# Tuning an antibody Fv against an archaeal DUF7718 protein

The starting design is an antibody Fv that sits across the strands of an archaeal DUF7718 domain-containing protein and reaches onto a neighbouring helix. Nothing here is measured: the structures are predicted, and every effect on binding is a computational judgement of the modelled interface.

Target: MGMKEIYVKDLDLGHKRRLIKKLYKVKKSKEYPIGLKFCIQYLYQRNDEWLEIVRIDNYLHQNKPGTHIHLFNKEQVKREELTFKEAEIRAEETAEKIIGFLEGEKNGKD

Starting design: VH: EVQLVQSGAEVKKPGSSVKVSCKASGGTFSLKDFSWVRQAPGQGLEWMGGYVGILDIINYAQKFQGRVTITADESTSTAYMELSSLRSEDTAVYYCARIPMVESLITGLVQFILDYWGQGTLVTVSS VL: DIQMTQSPSSLSASVGDRVTITCRASQSIDSDLNWYQQKPGKAPKLLIYDASSLQSGVPSRFSGSGSGTDFTLTISSLQPEDFATYYCQQEEGLKYTFGQGTKLEIK

Predicted starting complex, target first:
């Protein structure tokens, strides 16, 4: 296949949080102009189920290249120019805000 | 033209630390991507670790894990390598080298090569 | 970690000779293999990258070949300035490994 792994990490962050980082070499193209493909996923465990709270990737989405931010329970995908490191930071910051709302929602219902 | 200029030779006692600098200048080169490689007298080349700034990924050779720290100051285009708990067998010339990305003509994939090297820094560890 | 083994460890040759140096990887590295020349007291100089691609400014008498695990560096007609130590080097996952070196001496 025209793809080679550089880095794949699946990190247990504790406190029901999990970070998955994937980075690959791919052929340079309009979709991957630098020749790198990545995905950052920040997961949170609720009711013994891992939920994808934030996913940031540069995968092709609906024939549109560039970096995409996928948020929990949102159909609309945001586009933002982010490097691999910037995407990790953004994913952590965004996910913690969403998790805070989820934890507050659970506590407030009781 | 890109040049990598390293700090001067150092003499250190066992148990101490050394911090070697590598400054990039000329052209559009920036301190984003560096490796550190050492060579003991009469010996071959030994990769110690590297930093790829666009990815913010640091890798260390297993032999040096826990004793080596690689950092960079992008504002001054300077890379640093610090080696702690020095021993006499750490006597070596320490080189920095930059890591450009090139496209393979065979696979079409990018490669991270070591194209330009600093002049080397002799570190002598003596009791 | 991937190990790189060069052969021979040293070699004596005359000006004008054709010289071949080999490098073997402990596992497949596709074409991610580079060759360096180092003269005494000097930093290494990149000769060949991607197994066979000649670095800018390197004389055409240098060539590289191979893929997977077995690679060669060839000097088609040895010149006086080619007496040096040669290293192969691989990259995988942003980690690097050098061969032990081949010292090329004048006969």

Numbering runs sequentially along each chain. Residues labelled heavy-chain or light-chain belong to the antibody, and all others belong to the target.

In CDR-H2, heavy-chain L55 packs against L23 and F84, heavy-chain D56 forms a salt bridge with K85, and heavy-chain I57 rests on Y7. In CDR-H3, heavy-chain L109 lies along K25, V26 and K27, heavy-chain V110 grips K25, and heavy-chain F112 covers I6 and K25. Light-chain L94 also meets I6, while light-chain D30, D32 and E91 supply negative charge around K4 and K25.

## CDR-H3 and CDR-L3 against the strands

Heavy-chain V110M leaves predicted binding about flat versus the current lead, which is the starting design. Valine packs against K25 and makes a backbone hydrogen bond to it. Methionine keeps that bond, which needs no particular side chain, but shifts its packing to K28. This looks like an even trade, and valine stays.

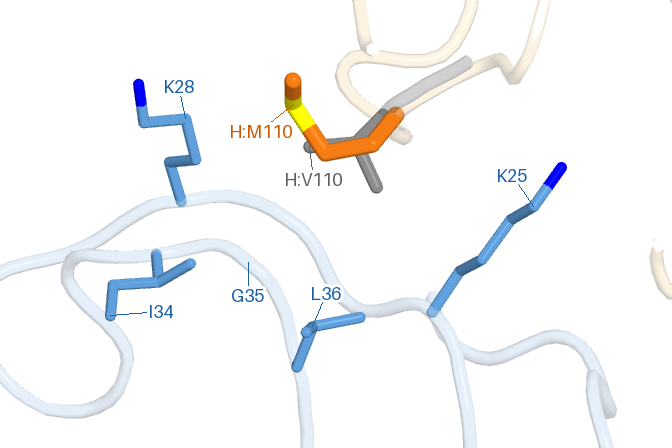
Heavy-chain V110M near K25, K28 and L36, with the old side chain gray, the new one orange and target residues blue. These views use one predicted model apiece and draw its polar contacts as dashes; a bond that most other predictions lack is treated as absent in the text.

Next, heavy-chain G108H: the variant is predicted to bind far more weakly than the current lead. The glycine only skims V26, K27 and K28, and with histidine the antibody cannot be placed reliably. Glycine takes little room and permits unusual backbone angles, and either property could matter here.

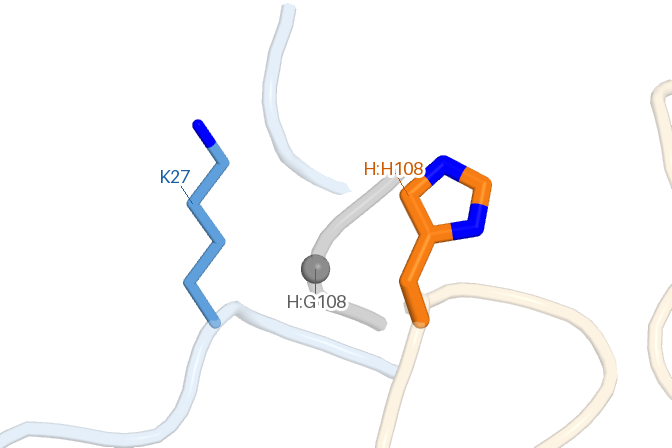
Heavy-chain G108H beside K27, overlaid on the earlier pose.

Predicted affinity for the light-chain L94D variant falls sharply. Leucine gives I6 a hydrophobic partner, whereas the aspartate design has no dependable binding mode. A carboxylate against isoleucine would probably give up water without gaining a polar partner.

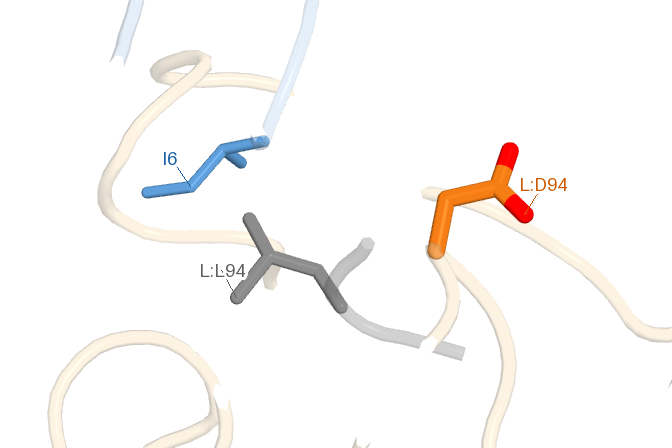
Light-chain L94D beside I6, overlaid on the earlier pose.

Heavy-chain E103D sends predicted binding far below the current lead. Glutamate only grazes K28, yet with aspartate the docking becomes uncertain. The charge is unchanged, so reach or loop shape may matter, but so faint a contact does not explain the size of the drop.

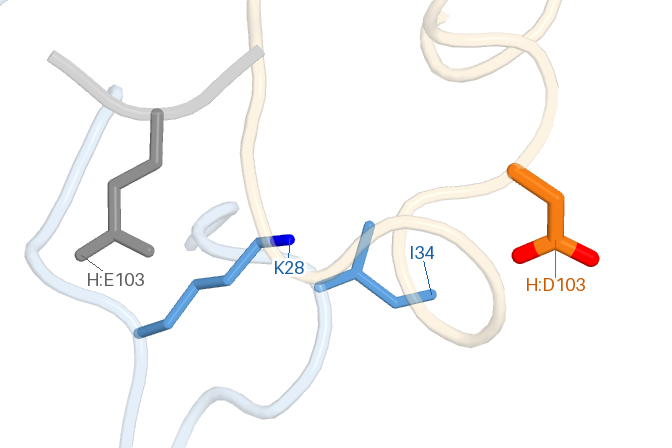
Heavy-chain E103D near K28 and I34, overlaid on the earlier pose.

## CDR-H2 at the helix, and the loops alongside

With heavy-chain I54T, the variant is predicted to bind tighter than the current lead. Isoleucine brushes T83, F84 and K85, while the smaller, polar threonine brushes only K85. Next door, heavy-chain G53 gains a backbone hydrogen bond to K85, although heavy-chain F112 loses its packing on K25. The benefit may be indirect, with the loop settling better against the helix. This design becomes the current lead.

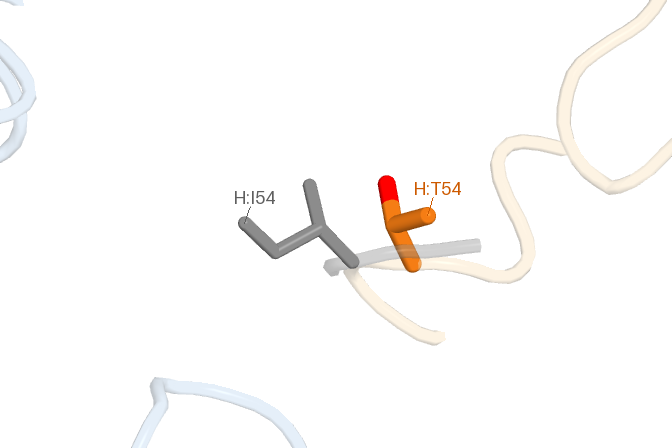
Heavy-chain I54T, with no target residue near enough to be drawn.

Predicted affinity for the heavy-chain L55I plus heavy-chain T107S variant goes down. Isoleucine meets L23 and F84 as leucine does, and serine stays as peripheral to K27 as threonine. Elsewhere, heavy-chain F112 recovers K25 and heavy-chain D56 escapes a like-charge approach to E88, but the heavy-chain G53 hydrogen bond disappears. That loss could account for the decline, though neither mutation can be singled out. Both are dropped.

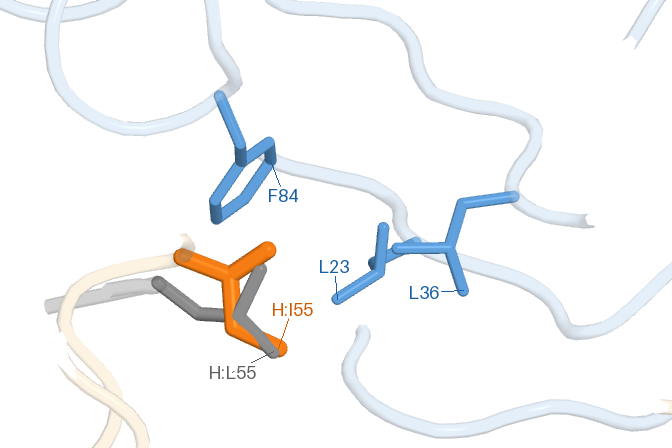
Heavy-chain L55I among L23, L36 and F84.

Heavy-chain L55W together with light-chain G93D takes modelled binding far below the current lead. The leucine packs on L23 and F84 and the glycine just reaches I6, but the double mutant has no trustworthy placement. Tryptophan might be too bulky, or aspartate might be unwelcome near I6, and this design cannot separate the two.

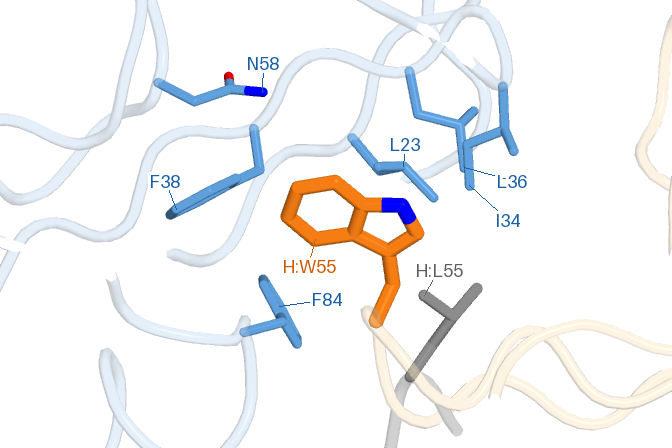
Heavy-chain L55W with surrounding residues including L23, L36 and F84.

On its own, light-chain G93D is predicted to bind much more weakly than the current lead. Glycine's slight contact with I6 again gives way to an unresolved complex. The aspartate would lie near hydrophobic I6 and acidic E5, and it may also restrict the loop's backbone. Since it is enough to cause a large drop, the previous design says little about tryptophan.

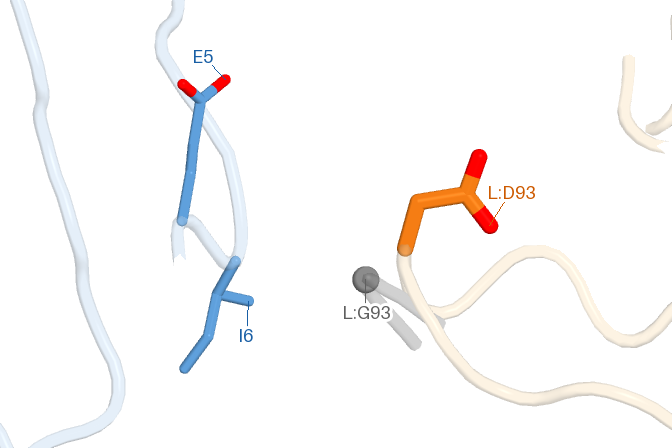
Light-chain G93D beside E5 and I6.

Predicted affinity for the heavy-chain T107I variant drops steeply. Threonine hardly contacts K27, yet isoleucine leaves the antibody without a settled position. Its hydroxyl might help the loop stay solvated or hold its shape, but the contacts offer no clear explanation.

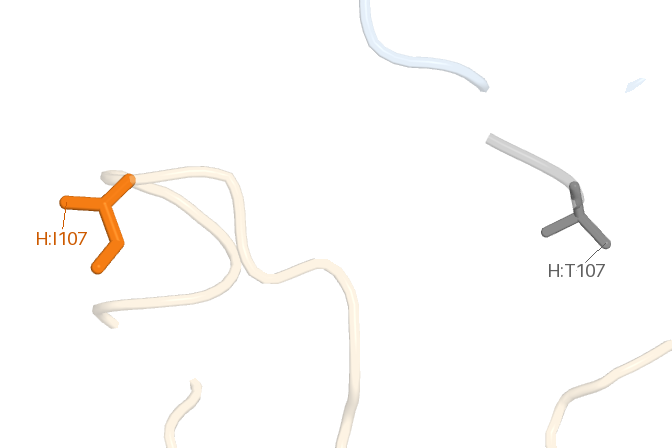
Heavy-chain T107I overlaid on the earlier pose, with no target residue close enough to show.

Heavy-chain L55F moves predicted binding up from the current lead. Phenylalanine keeps leucine's contacts with L23 and F84 and extends to L36. These residues form a hydrophobic patch where the strands meet the helix, and the ring appears to fill it more completely than leucine or isoleucine. The current lead now carries heavy-chain I54T and L55F.

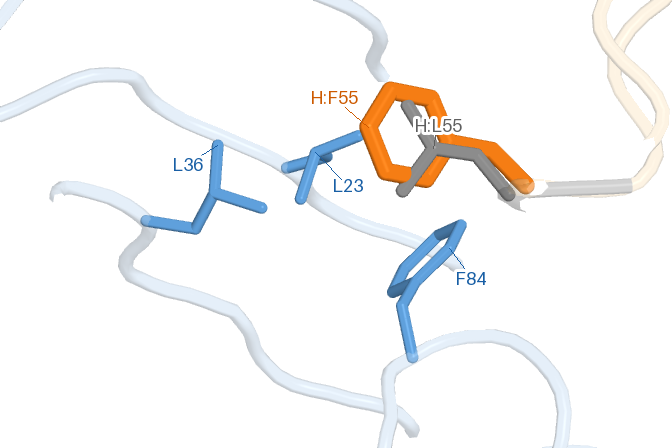
Heavy-chain L55F against L23, L36 and F84.

## Around the hydrophobic patch and the lysine-rich edge

Combining heavy-chain I57L with heavy-chain G108S gives a variant predicted to bind far more weakly than the current lead. Beforehand, the isoleucine rests on Y7 and the glycine skims V26 through K28. Afterwards, no credible arrangement emerges. The result echoes heavy-chain G108H, but altered branching against Y7 could also contribute.

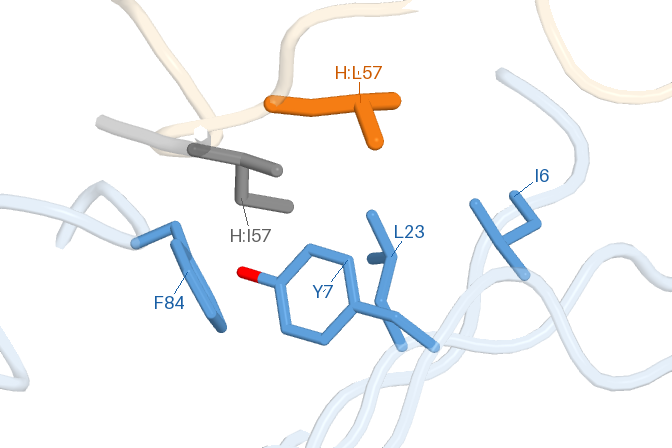
Heavy-chain I57L near I6, Y7, L23 and F84.

Predicted affinity for the heavy-chain D56N plus heavy-chain V110M variant goes up. In the current lead, the aspartate packs against K85 but lies close to the similarly charged E88. Neutral asparagine hydrogen-bonds to E88 and makes a backbone hydrogen bond with K21, turning a likely repulsion into a pairing. Methionine retains valine's backbone bond and packing at K25 and also reaches L36.

Methionine alone makes little difference in the starting design, which points toward the asparagine. However, its contacts differ in this background, so the credit stays with the pair. Both mutations join the current lead.

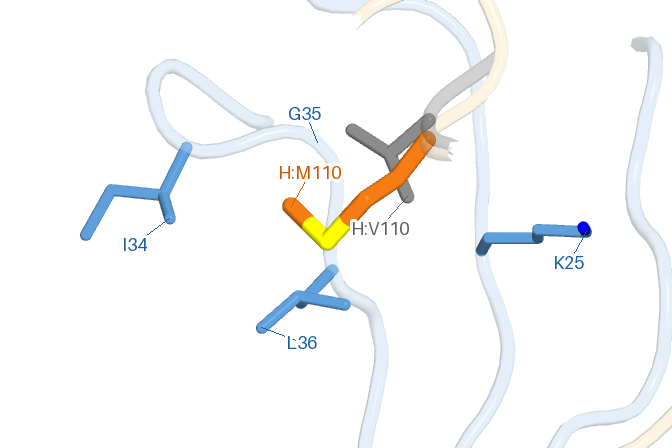
Heavy-chain V110M near K25, I34 and L36.

Heavy-chain T107Y with heavy-chain F112L puts computed binding far below the current lead. The threonine is marginal to K27 and the phenylalanine packs on I6, but the variant's contacts cannot be read with confidence. Extra bulk in the loop and reduced cover over I6 are both plausible causes.

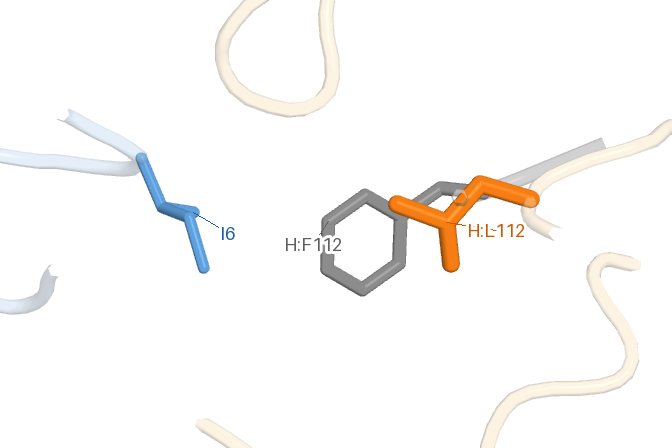
Heavy-chain F112L beside I6, overlaid on the earlier pose.

The design with heavy-chain F55L and light-chain G93T is expected to bind much more weakly than the current lead. Leucine holds L23 and F84 but gives up L36. Threonine, like glycine, only brushes E5 and I6, yet its neighbour light-chain L94 comes off I6, while heavy-chain I57 picks up F84. The reversion undoes an earlier gain and the threonine may distort CDR-L3, but their shares of the loss are unknown.

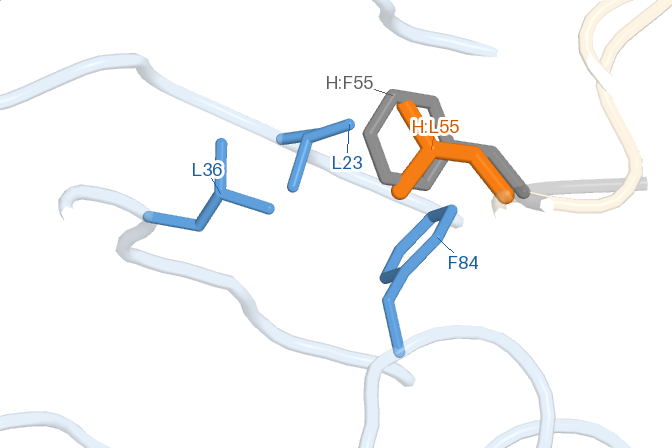
Heavy-chain F55L against L23, L36 and F84.

Predicted affinity for the heavy-chain L109K plus light-chain D32G variant goes down heavily. In the current lead, the leucine packs against K4, K25, V26 and K27, and the aspartate forms a salt bridge with K4. The variant has no convincing docked position. Both mutations make the antibody more positive opposite a lysine-rich surface, so repulsion is a reasonable guess, along with lost packing.

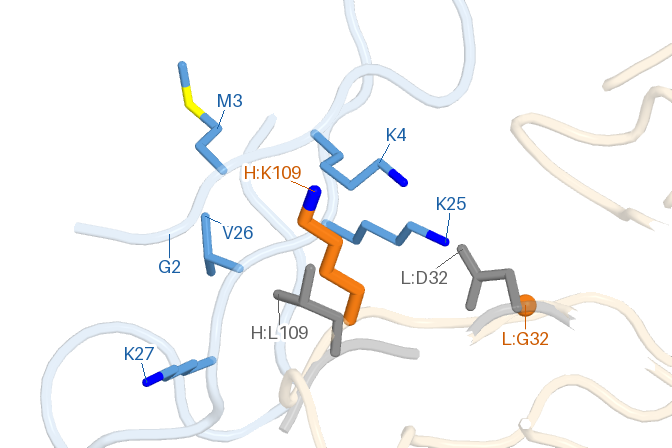
Heavy-chain L109K and light-chain D32G near K4, K25, V26 and K27, overlaid on the earlier pose.

Heavy-chain G108Q drops predicted binding far beneath the current lead. Where glycine skims V26 through K28, glutamine packs on I34, and the antibody shifts. Heavy-chain E103 now meets T83 and hydrogen-bonds to the F84 backbone, and heavy-chain L105 meets E81. Meanwhile, heavy-chain L109 loses K4, K25 and V26, and the new contacts apparently do not compensate. As with the histidine and serine designs, this suggests that the original fit depends on glycine.

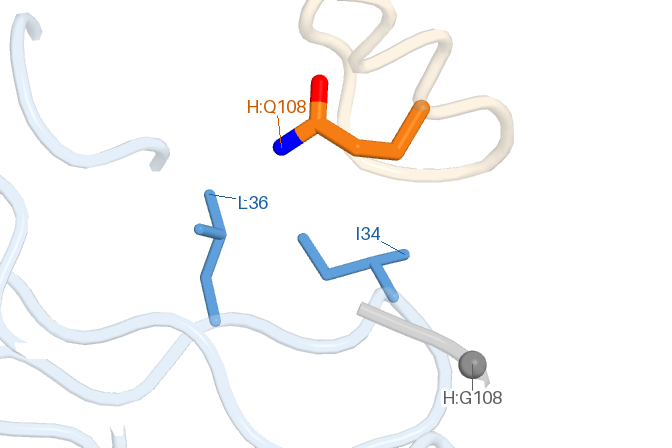
Heavy-chain G108Q near I34 and L36, with the earlier antibody overlaid on the new pose.

## The interface as a whole

The best design carries heavy-chain I54T, L55F, D56N and V110M, with the light chain unchanged. It is predicted to bind far better than the starting design, and its interface is modelled with confidence.

Final design: VH: EVQLVQSGAEVKKPGSSVKVSCKASGGTFSLKDFSWVRQAPGQGLEWMGGYVGTFNIINYAQKFQGRVTITADESTSTAYMELSSLRSEDTAVYYCARIPMVESLITGLMQFILDYWGQGTLVTVSS VL: DIQMTQSPSSLSASVGDRVTITCRASQSIDSDLNWYQQKPGKAPKLLIYDASSLQSGVPSRFSGSGSGTDFTLTISSLQPEDFATYYCQQEEGLKYTFGQGTKLEIK

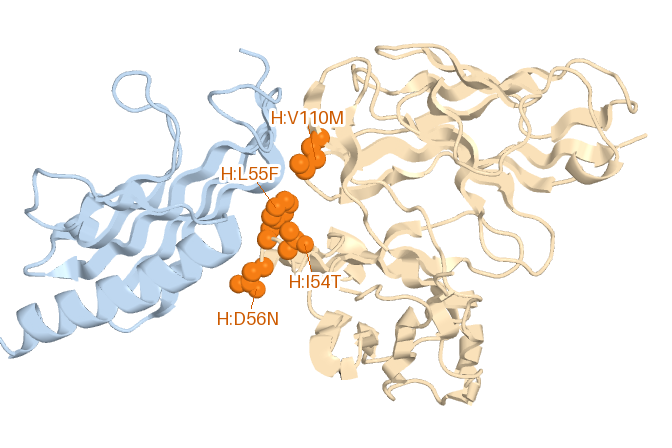
The whole final complex, with the target pale blue, the antibody pale orange and the side chains that differ from the start as orange spheres.

The predictions favor hydrophobic cover for the target's nonpolar residues. Phenylalanine at heavy-chain 55 spans L23, L36 and F84, with heavy-chain I57 alongside on Y7. Heavy-chain F112 and light-chain L94 cover I6. Heavy-chain L109 lies along the K25 to K27 stretch, and heavy-chain 110 provides a backbone bond to K25, with methionine also reaching L36.

At the helix, they favor modest polar side chains. Threonine at heavy-chain 54 accompanies the heavy-chain G53 bond to K85, and asparagine at heavy-chain 56, adopted together with the methionine, appears to suit E88 better than an acid. Negative charge belongs opposite the lysines: in the final model, light-chain D30 and D32 pair with K4, heavy-chain E103 with K28, and heavy-chain framework residue E74 with K85.

The predictions argue against acids beside I6, a shorter side chain at heavy-chain 103, added bulk at heavy-chain 107 and, less directly, more positive charge facing the lysines. They also favor keeping the glycines at heavy-chain 108 and light-chain 93, which hardly contact the target but are replaced only in designs that fare far worse.